# Designing a minibinder against a Chromatiaceae nuclease

The binder covers a mixed surface on its target, an SNase domain-containing nuclease from Chromatiaceae. The surface runs from a hydrophobic helix near the target's N-terminus to a patch of strands, loops and helix where charged and polar groups lie among nonpolar side chains. All structures and binding changes described here are computational predictions, not experimental observations.

Target sequence: MTTTHRPREGKRPSLATLAVTLLLTWGWATASAGSPDTKTRHCRALKVLDGDSVVLSCSGKRIEVRLHCIDAPEKDQRPWANRSRSHLRRILPDRILMAPIEHDRFGRVVADLYSDTSKRQFINLEQVASGNAAVYRRYCSDPQFQRAERRAREAGRGIWSTPGLHQTPWRFRHNNRRGARSNAQ

Starting binder, 71 residues in four helices: MDLEVLLGREPTDGDARFLVSLATNHSGDLRQAIPLIEQLIERFESTPDGAPMAERLRAFLPAYREAAEAQ

Predicted complex (target, then binder):
Amino acid sequence: MTTTHRPREGKRPSLATLAVTLLLTWGWATASAGSPDTKTRHCRALKVLDGDSVVLSCSGKRIEVRLHCIDAPEKDQRPWANRSRSHLRRILPDRILMAPIEHDRFGRVVADLYSDTSKRQFINLEQVASGNAAVYRRYCSDPQFQRAERRAREAGRGIWSTPGLHQTPWRFRHNNRRGARSNAQ
Amino acid sequence: MDLEVLLGREPTDGDARFLVSLATNHSGDLRQAIPLIEQLIERFESTPDGAPMAERLRAFLPAYREAAEAQ
Repeated sequence: MTTTHRPREGKRPSLATLAVTLLLTWGWATASAGSPDTKTRHCRALKVLDGDSVVLSCSGKRIEVRLHCIDAPEKDQRPWANRSRSHLRRILPDRILMAPIEHDRFGRVVADLYSDTSKRQFINLEQVASGNAAVYRRYCSDPQFQRAERRAREAGRGIWSTPGLHQTPWRFRHNNRRGARSNAQ
Repeated sequence: MDLEVLLGREPTDGDARFLVSLATNHSGDLRQAIPLIEQLIERFESTPDGAPMAERLRAFLPAYREAAEAQ
């Protein structure tokens, strides 16, 4: 007999509910209990700033979010920057599930963003899959992202259609403190 | 909290990606993420109605194990 979906107080709680909660809470709560700002939050999209940055409203507070794992072309790297931002604007849903990872030194939340629907569309990953951002491999080891970038590169999508520093925005920032604007297409 | 919602409905590939990514980001590297993903799989397998999620999570392991070995 299945006692596994019994909500009665006079009996043991459902082992399935307790086991999943305790195990995942052990993994999540151990790391989540160390910082409340790592808790997944329900948010609303307010604005797309560029191809890897947005503004969300989470519990009535405006939060600037940098998409984890990805690096989009810099503002001066035209037309790639505009295309990347426009793609993010098209795919970013109104309701967001925001999974924070850390804060950067400028006060932005570095996070994974998902659609807050049963589809659970992974917004960060979609930017890479469409060729609208590169994987920031220094800070990202997730095979999902590396695979998506490889496929986008092989298909010649977006930033991979033409070679250039727009494919490595971190290098563009490093190499040219002054000339970054003069190299924008 | 999202886990109870996941158990209450048919899981999607997006749900599994969500959990795998949380384990990866939380652990800091793939070598530590894999045991967490394996623990998730085991717990879903031992849970009524958890087998579909366990199956979806298991599909991620080969790529993650390969990537961890390449580090």

Each variant is made from the running best, initially the starting binder, and compared with it. Target residues are always labelled as such; all others belong to the binder.

1. Are R9→T, T12→L, G14→D and Y64→N together favourable for binding? Result: No, they are predicted to be unfavourable. In the starting binder, loop residue R9 rests against target S118, T12 hydrogen-bonds to that serine's backbone, and G14 grazes target K119 and R120. Y64, on helix 4, lies against target P143 and hydrogen-bonds to target D142 and Q144. The variant cannot be placed reliably on the target. Asparagine may lack the tyrosine's reach, but no one change can be blamed.

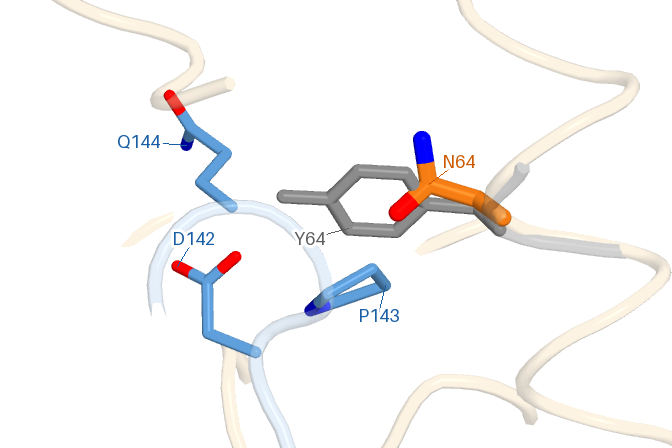
Y64→N near target D142, P143 and Q144, with the variant overlaid on the earlier pose, the old side chain gray, the new one orange and target residues blue. The close-ups each come from a single predicted structure, whose polar contacts are dashed; the description keeps to bonds found in a majority of the models.

2. Does R17→Y strengthen or weaken the complex? Result: It weakens the modelled complex. R17, on helix 2, hydrogen-bonds to target Q144, whereas the tyrosine variant has no dependable bound arrangement. A rigid ring may be unable to present a hydrogen-bond donor where the flexible arginine does.

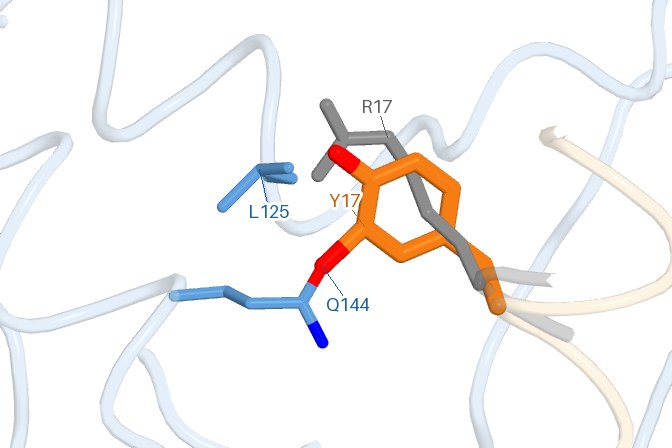
R17→Y near target L125 and Q144.

3. Is A63→E likely to hurt the interaction? Result: No, it is predicted to help greatly. A63, on helix 4, only brushes target P143 and R147. Glutamate settles against both and forms a salt bridge with the arginine, while the binder shifts to bring S21 against target F122. Added reach and complementary charge probably explain the gain. This variant becomes the running best.

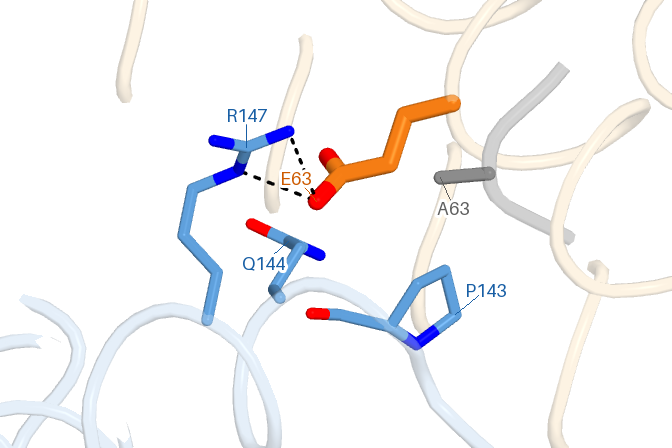
A63→E near target P143, Q144 and R147.

4. How would you characterise the effect of A67→G? Result: Unfavourable, as predicted binding suffers. The methyl group of A67, on helix 4, sits against target P143, and glycine gives up that contact. The binder also shifts, parting S21 from target F122 and L30 from target S141. Glycine probably costs nonpolar contact and may also loosen the helix.

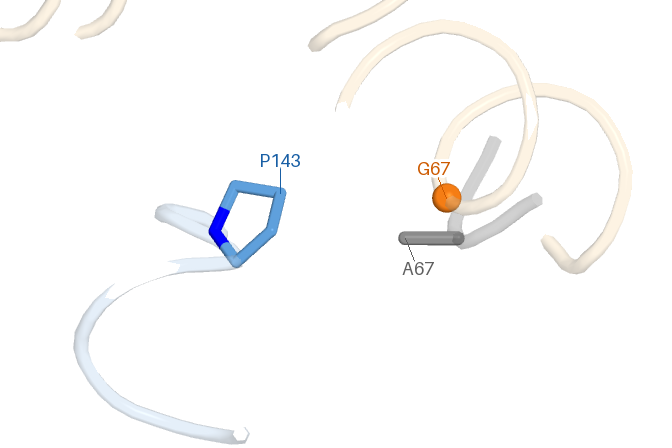
A67→G near target P143.

5. Is S21→N a favourable change for binding? Result: Yes, it is predicted to be favourable. S21, on helix 2, touches target F122 and hydrogen-bonds to target Q144. Asparagine keeps both interactions in a shifted pose and adds a hydrogen bond to target Y114. Its longer amide side chain appears suited to bridging these polar groups. The change is carried forward.

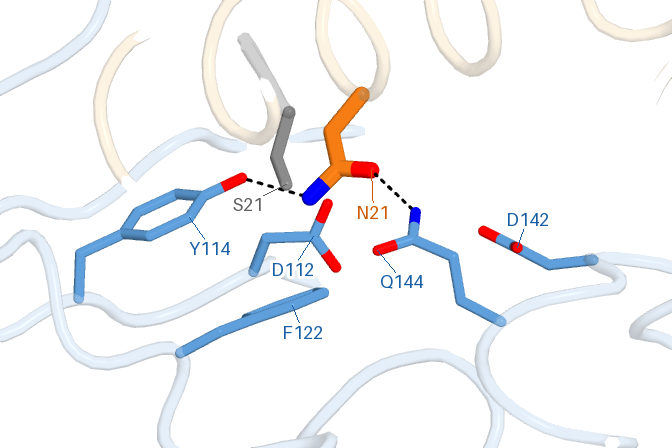
S21→N near target D112, Y114, F122, D142 and Q144.

6. Does S46→A strengthen or weaken the complex? Result: It does neither, with computed binding about the same. Neither side chain makes lasting contact with the target from this helix 3 position, so the hydroxyl seems dispensable. The running best keeps S46.

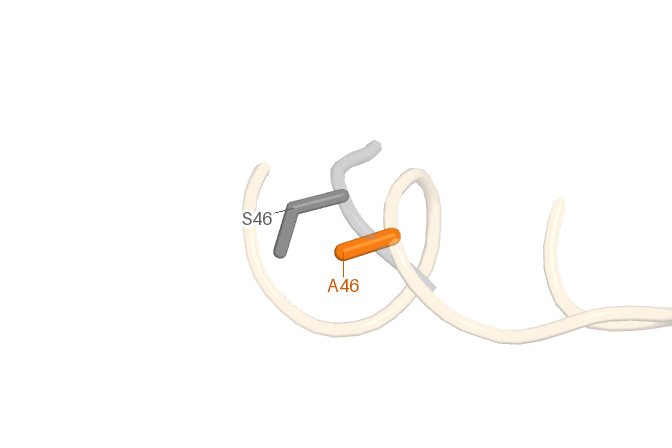
S46→A, with no target residue near enough to draw.

7. Are L7→A, T12→S, L30→P and E63→D likely to hurt the interaction? Result: No, it is expected to stay about the same. Position 7, on helix 1, loses target L15, and position 30, on helix 3, loses target S141 and P143. However, S12 keeps the hydrogen bond to the backbone of target S118, and D63 keeps the salt bridge to target R147, though it leaves target P143. As the binder shifts, N25 loses target I101 and D112, while L3, R17 and F18 gain target L23, L125 and R120, respectively. Gains may offset losses, and the changes are not kept.

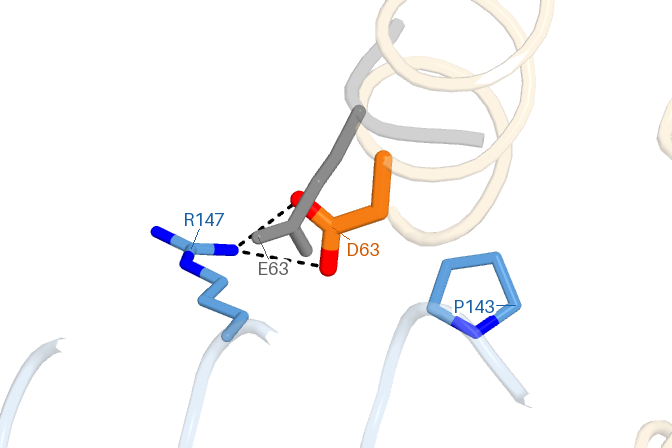
E63→D near target P143 and R147, with the old binder overlaid on the new pose.

8. How would you characterise the effect of T47→Y? Result: Neutral, with predicted binding essentially unaltered. Loop residue T47 only skims target R12, and tyrosine finds no steady partner, so there seems little to gain or lose. The running best stands.

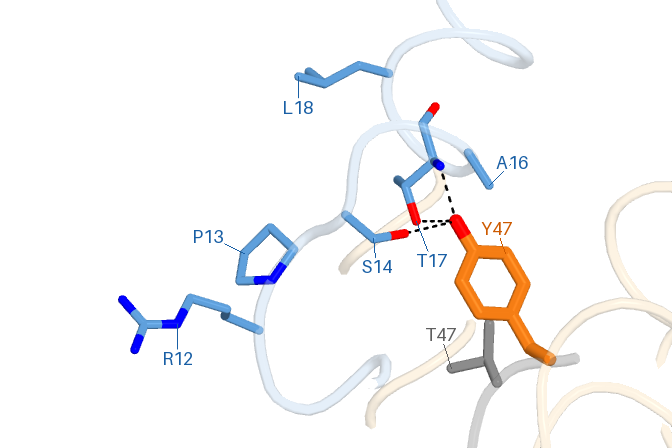
T47→Y near target R12, P13, T17 and L18.

9. Is Y64→Q a favourable change for binding? Result: No, it is predicted to be strongly unfavourable. Y64 hydrogen-bonds to target D142 and Q144 while lying against target P143 and Q144. With glutamine, no reliable placement emerges. Glutamine can also form hydrogen bonds, which suggests that this helix 4 position needs the tyrosine's reach and broad ring as well as polarity.

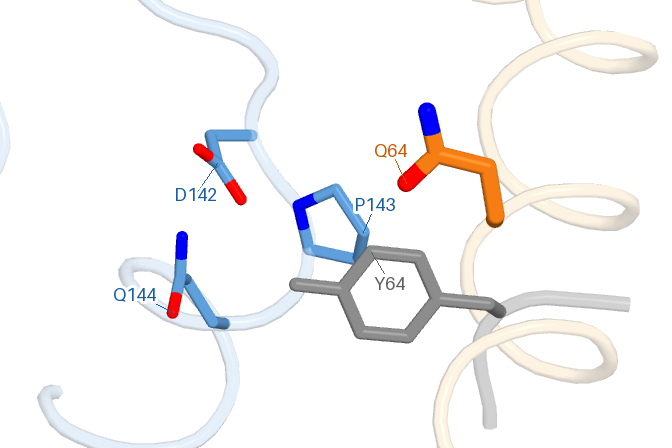
Y64→Q near target D142, P143 and Q144.

10. Do D2→N, R17→P, N21→H and L30→Y strengthen or weaken the complex? Result: They greatly weaken the modelled complex. P17 hydrogen-bonds to target Q144 through its backbone but loses the arginine's packing against target F122 and Q144. H21 trades hydrogen bonds with target Y114 and Q144 for bonds with target D112 and D142. Y30 retains the leucine's partners, and N2 loses only a faint contact with target H42. In the shifted pose, the L6 backbone bonds to target T40, but F18 loses target L97 and N25 loses target I101 and D112. Proline may distort helix 2, although its effect is not isolated.

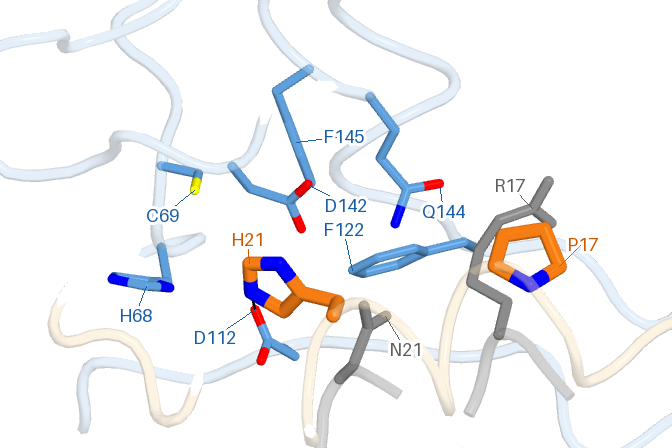
N21→H and R17→P near target D112, F122, D142, Q144 and F145.

11. Is T47→W likely to hurt the interaction? Result: No, it is predicted to stay about the same. Where threonine grazes target R12, tryptophan lies against target T17 and hydrogen-bonds to it, and a shift brings R43 onto target V20. The contacts do not explain why this brings no benefit. The running best keeps T47.

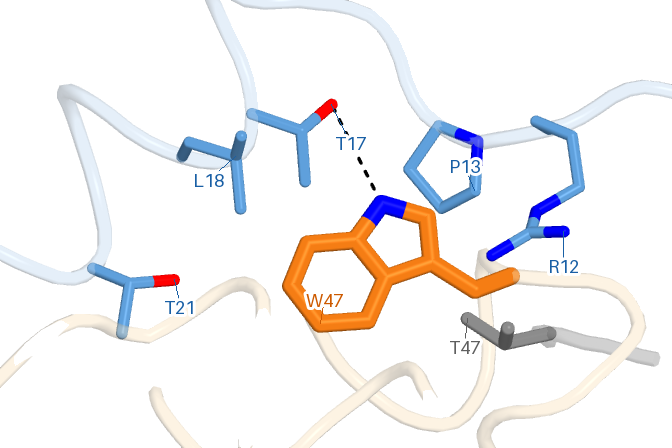
T47→W near target R12, T17, L18 and T21.

12. How would you characterise the effect of E4→D, G8→E, T24→V and S46→A? Result: Favourable, as predicted binding improves. None of the original residues touches the target steadily. Now D4, on helix 1, meets target A16, and V24, on helix 2, brushes target D142, while E8 and A46 remain without partners. The binder shifts, moving some of Y64's packing from target Q144 to target D142. S46→A alone is neutral in variant 6, but the source of this gain is unresolved. All four changes are carried forward.

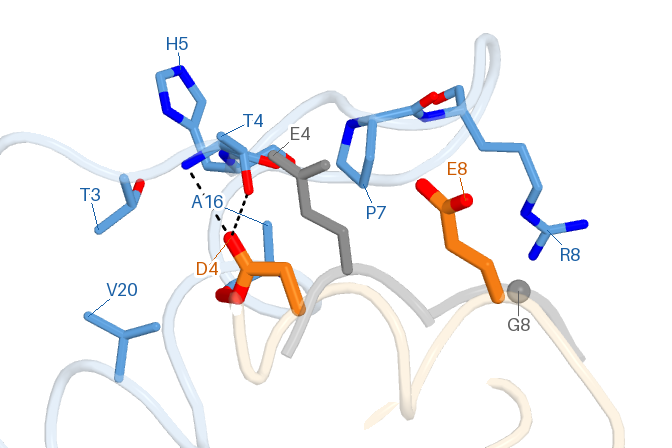
E4→D and G8→E near target H5, P7, R8, A16 and V20, with the old binder overlaid on the new pose.

13. Is N25→L a favourable change for binding? Result: No, it is predicted to be unfavourable. N25, on helix 2, rests against target I101 and hydrogen-bonds to target D112. Leucine keeps only the nonpolar contact, and the accompanying shift separates M1 and F18 from target T40. A hydrophobic group probably suits the neighbouring carboxylate poorly. The missing bond may not be the whole cause, since variant 7 loses it at no net cost.

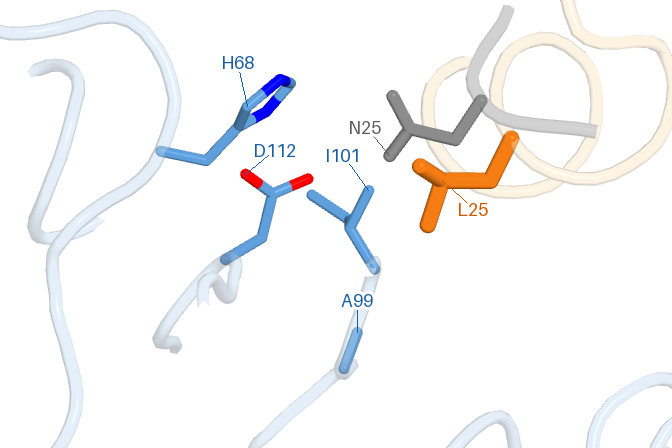
N25→L near target H68, A99, I101 and D112.

14. Do L3→Y, R9→L, T12→K and A23→L strengthen or weaken the complex? Result: They are predicted to weaken it greatly. In the running best, L3 on helix 1 nestles against target A19 and L23, while R9 and T12 hold target S118. The variant adopts a different pose, in which none of the new residues makes steady contact. Losing the hold on both the target's helix and its loop could be responsible, but the changes cannot be separated.

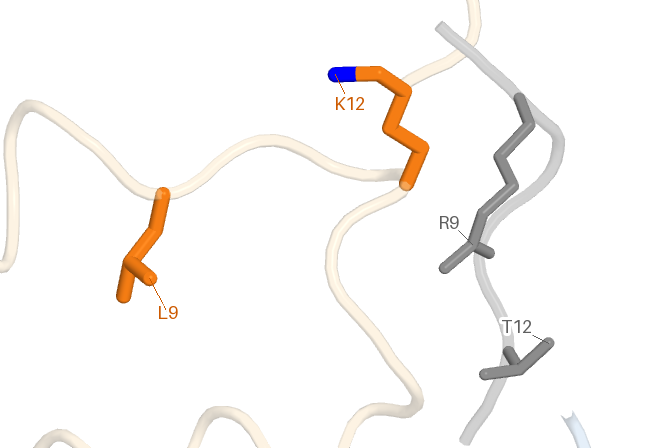
R9→L and T12→K, with the old binder overlaid on the new pose and no target residue near enough to draw.

15. Is L6→F likely to hurt the interaction? Result: No, computed binding stays about the same. On helix 1, phenylalanine turns a glancing contact with target R120 into a fuller one, but the binder shifts and M1 loses a backbone hydrogen bond to target T40. These effects may cancel, and the change is not kept.

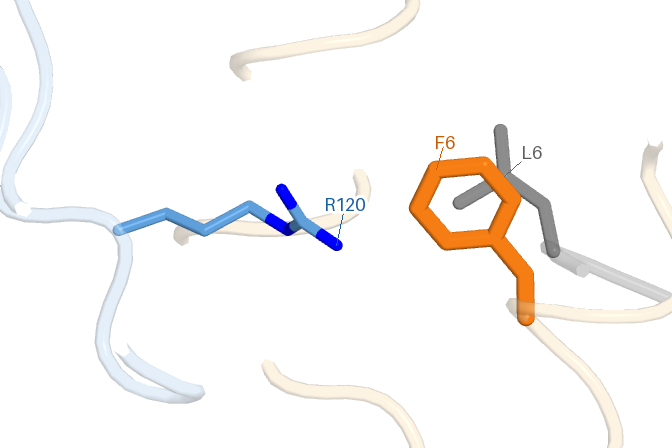
L6→F near target R120.

16. How would you characterise the effect of A70→R? Result: Neutral, with predicted binding much as before. Although the pose shifts, neither residue engages the target from the end of helix 4, so the added charge presumably has nothing to pair with. The running best stands.

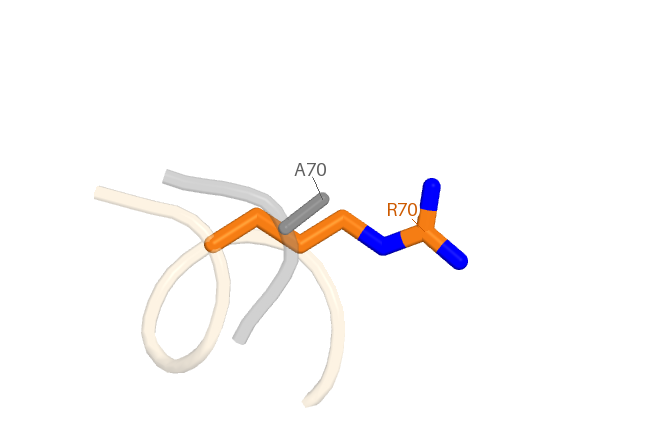
A70→R, with no target residue near enough to draw.

17. Are E8→G, N21→S, Q32→E and L36→R together favourable for binding? Result: No, they are predicted to be unfavourable. S21 still bonds to target Q144 but loses target Y114 and F122. R36, on helix 3, keeps the leucine's contact with target W26 and adds a hydrogen bond to its backbone. Positions 8 and 32 stay unengaged, while a shift brings A23 to target W26 and F44 to target L15. Variant 5 makes the return to serine a plausible cause, though the other changes may contribute.

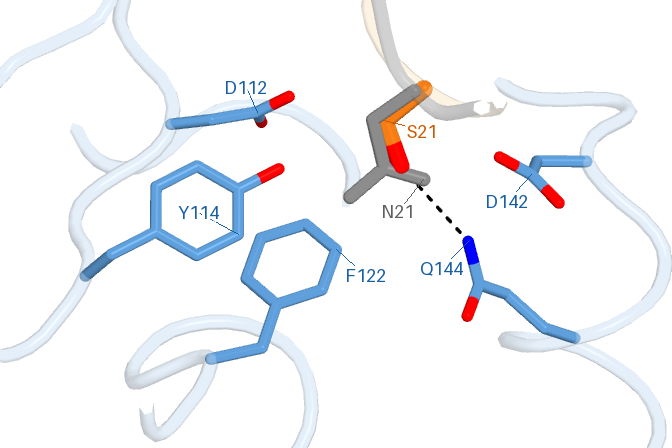
N21→S near target D112, Y114, F122, D142 and Q144.

18. Do D4→E, R17→N, L36→V and Q39→Y strengthen or weaken the complex? Result: They greatly weaken the modelled complex. N17 lacks the arginine's hydrogen bond to target Q144 and only grazes target F122. V36 loses target W26, and E4 loses target A16. Y39 trades faint contacts with target L22 and W26 for closer ones with target T17 and V20. As the pose shifts, L3 gains target L24, but M1 loses a backbone bond to target T40 and E63 its packing against target R147. The shorter side chains at 17 and 36 may fail to reach their partners, though neither change is tested alone.

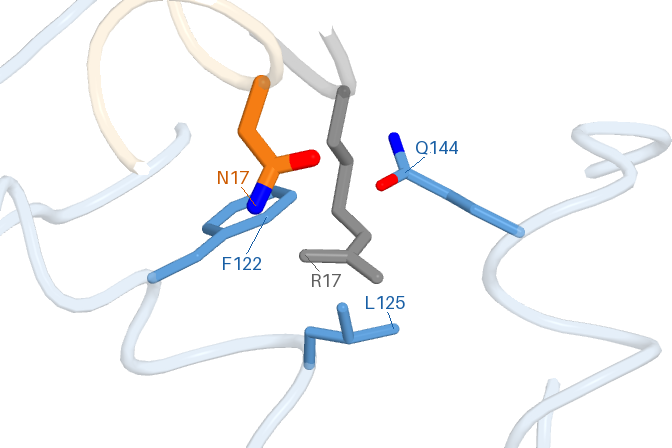
R17→N near target F122, L125 and Q144.

The best design overall is variant 12, which carries E4→D, G8→E, S21→N, T24→V, S46→A and A63→E. It is predicted to bind far better than the starting binder, and its interface is modelled with confidence.

Final binder: MDLDVLLEREPTDGDARFLVNLAVNHSGDLRQAIPLIEQLIERFEATPDGAPMAERLRAFLPEYREAAEAQ

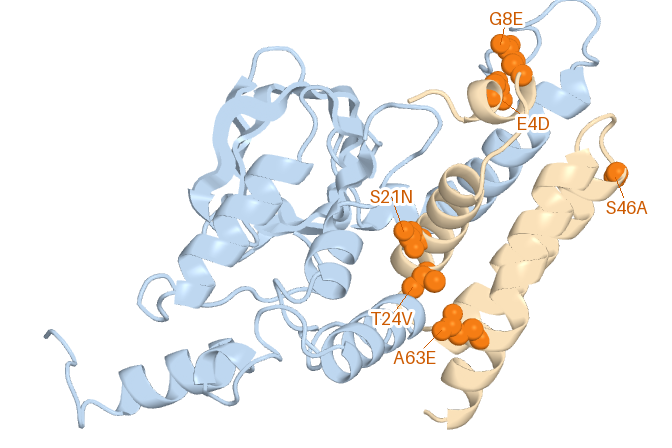
The whole final complex, with the target pale blue, the binder pale orange and side chains that differ from the start as orange spheres.

What does this target want from a binder? The predictions favour an interface carried by helices 2 and 4. On helix 4, they favour an acidic residue at 63 opposite target R147, tyrosine at 64 against target D142, P143 and Q144, and alanine at 67 against target P143. On helix 2, they favour arginine at 17 reaching target Q144, asparagine at 21 bridging target Y114 and Q144, and asparagine at 25 beside target D112.

Grouped changes give more tentative support to leucines at 3 and 36 against the target's hydrophobic helix, and to a small hydroxyl side chain at 12 beside target S118. The predictions argue against an amide at 64, glycine at 67, leucine at 25 and tyrosine at 17, and less certainly against proline or asparagine at 17. Extra bulk at 6, 47 or 70 brings no predicted benefit, even where it adds contact.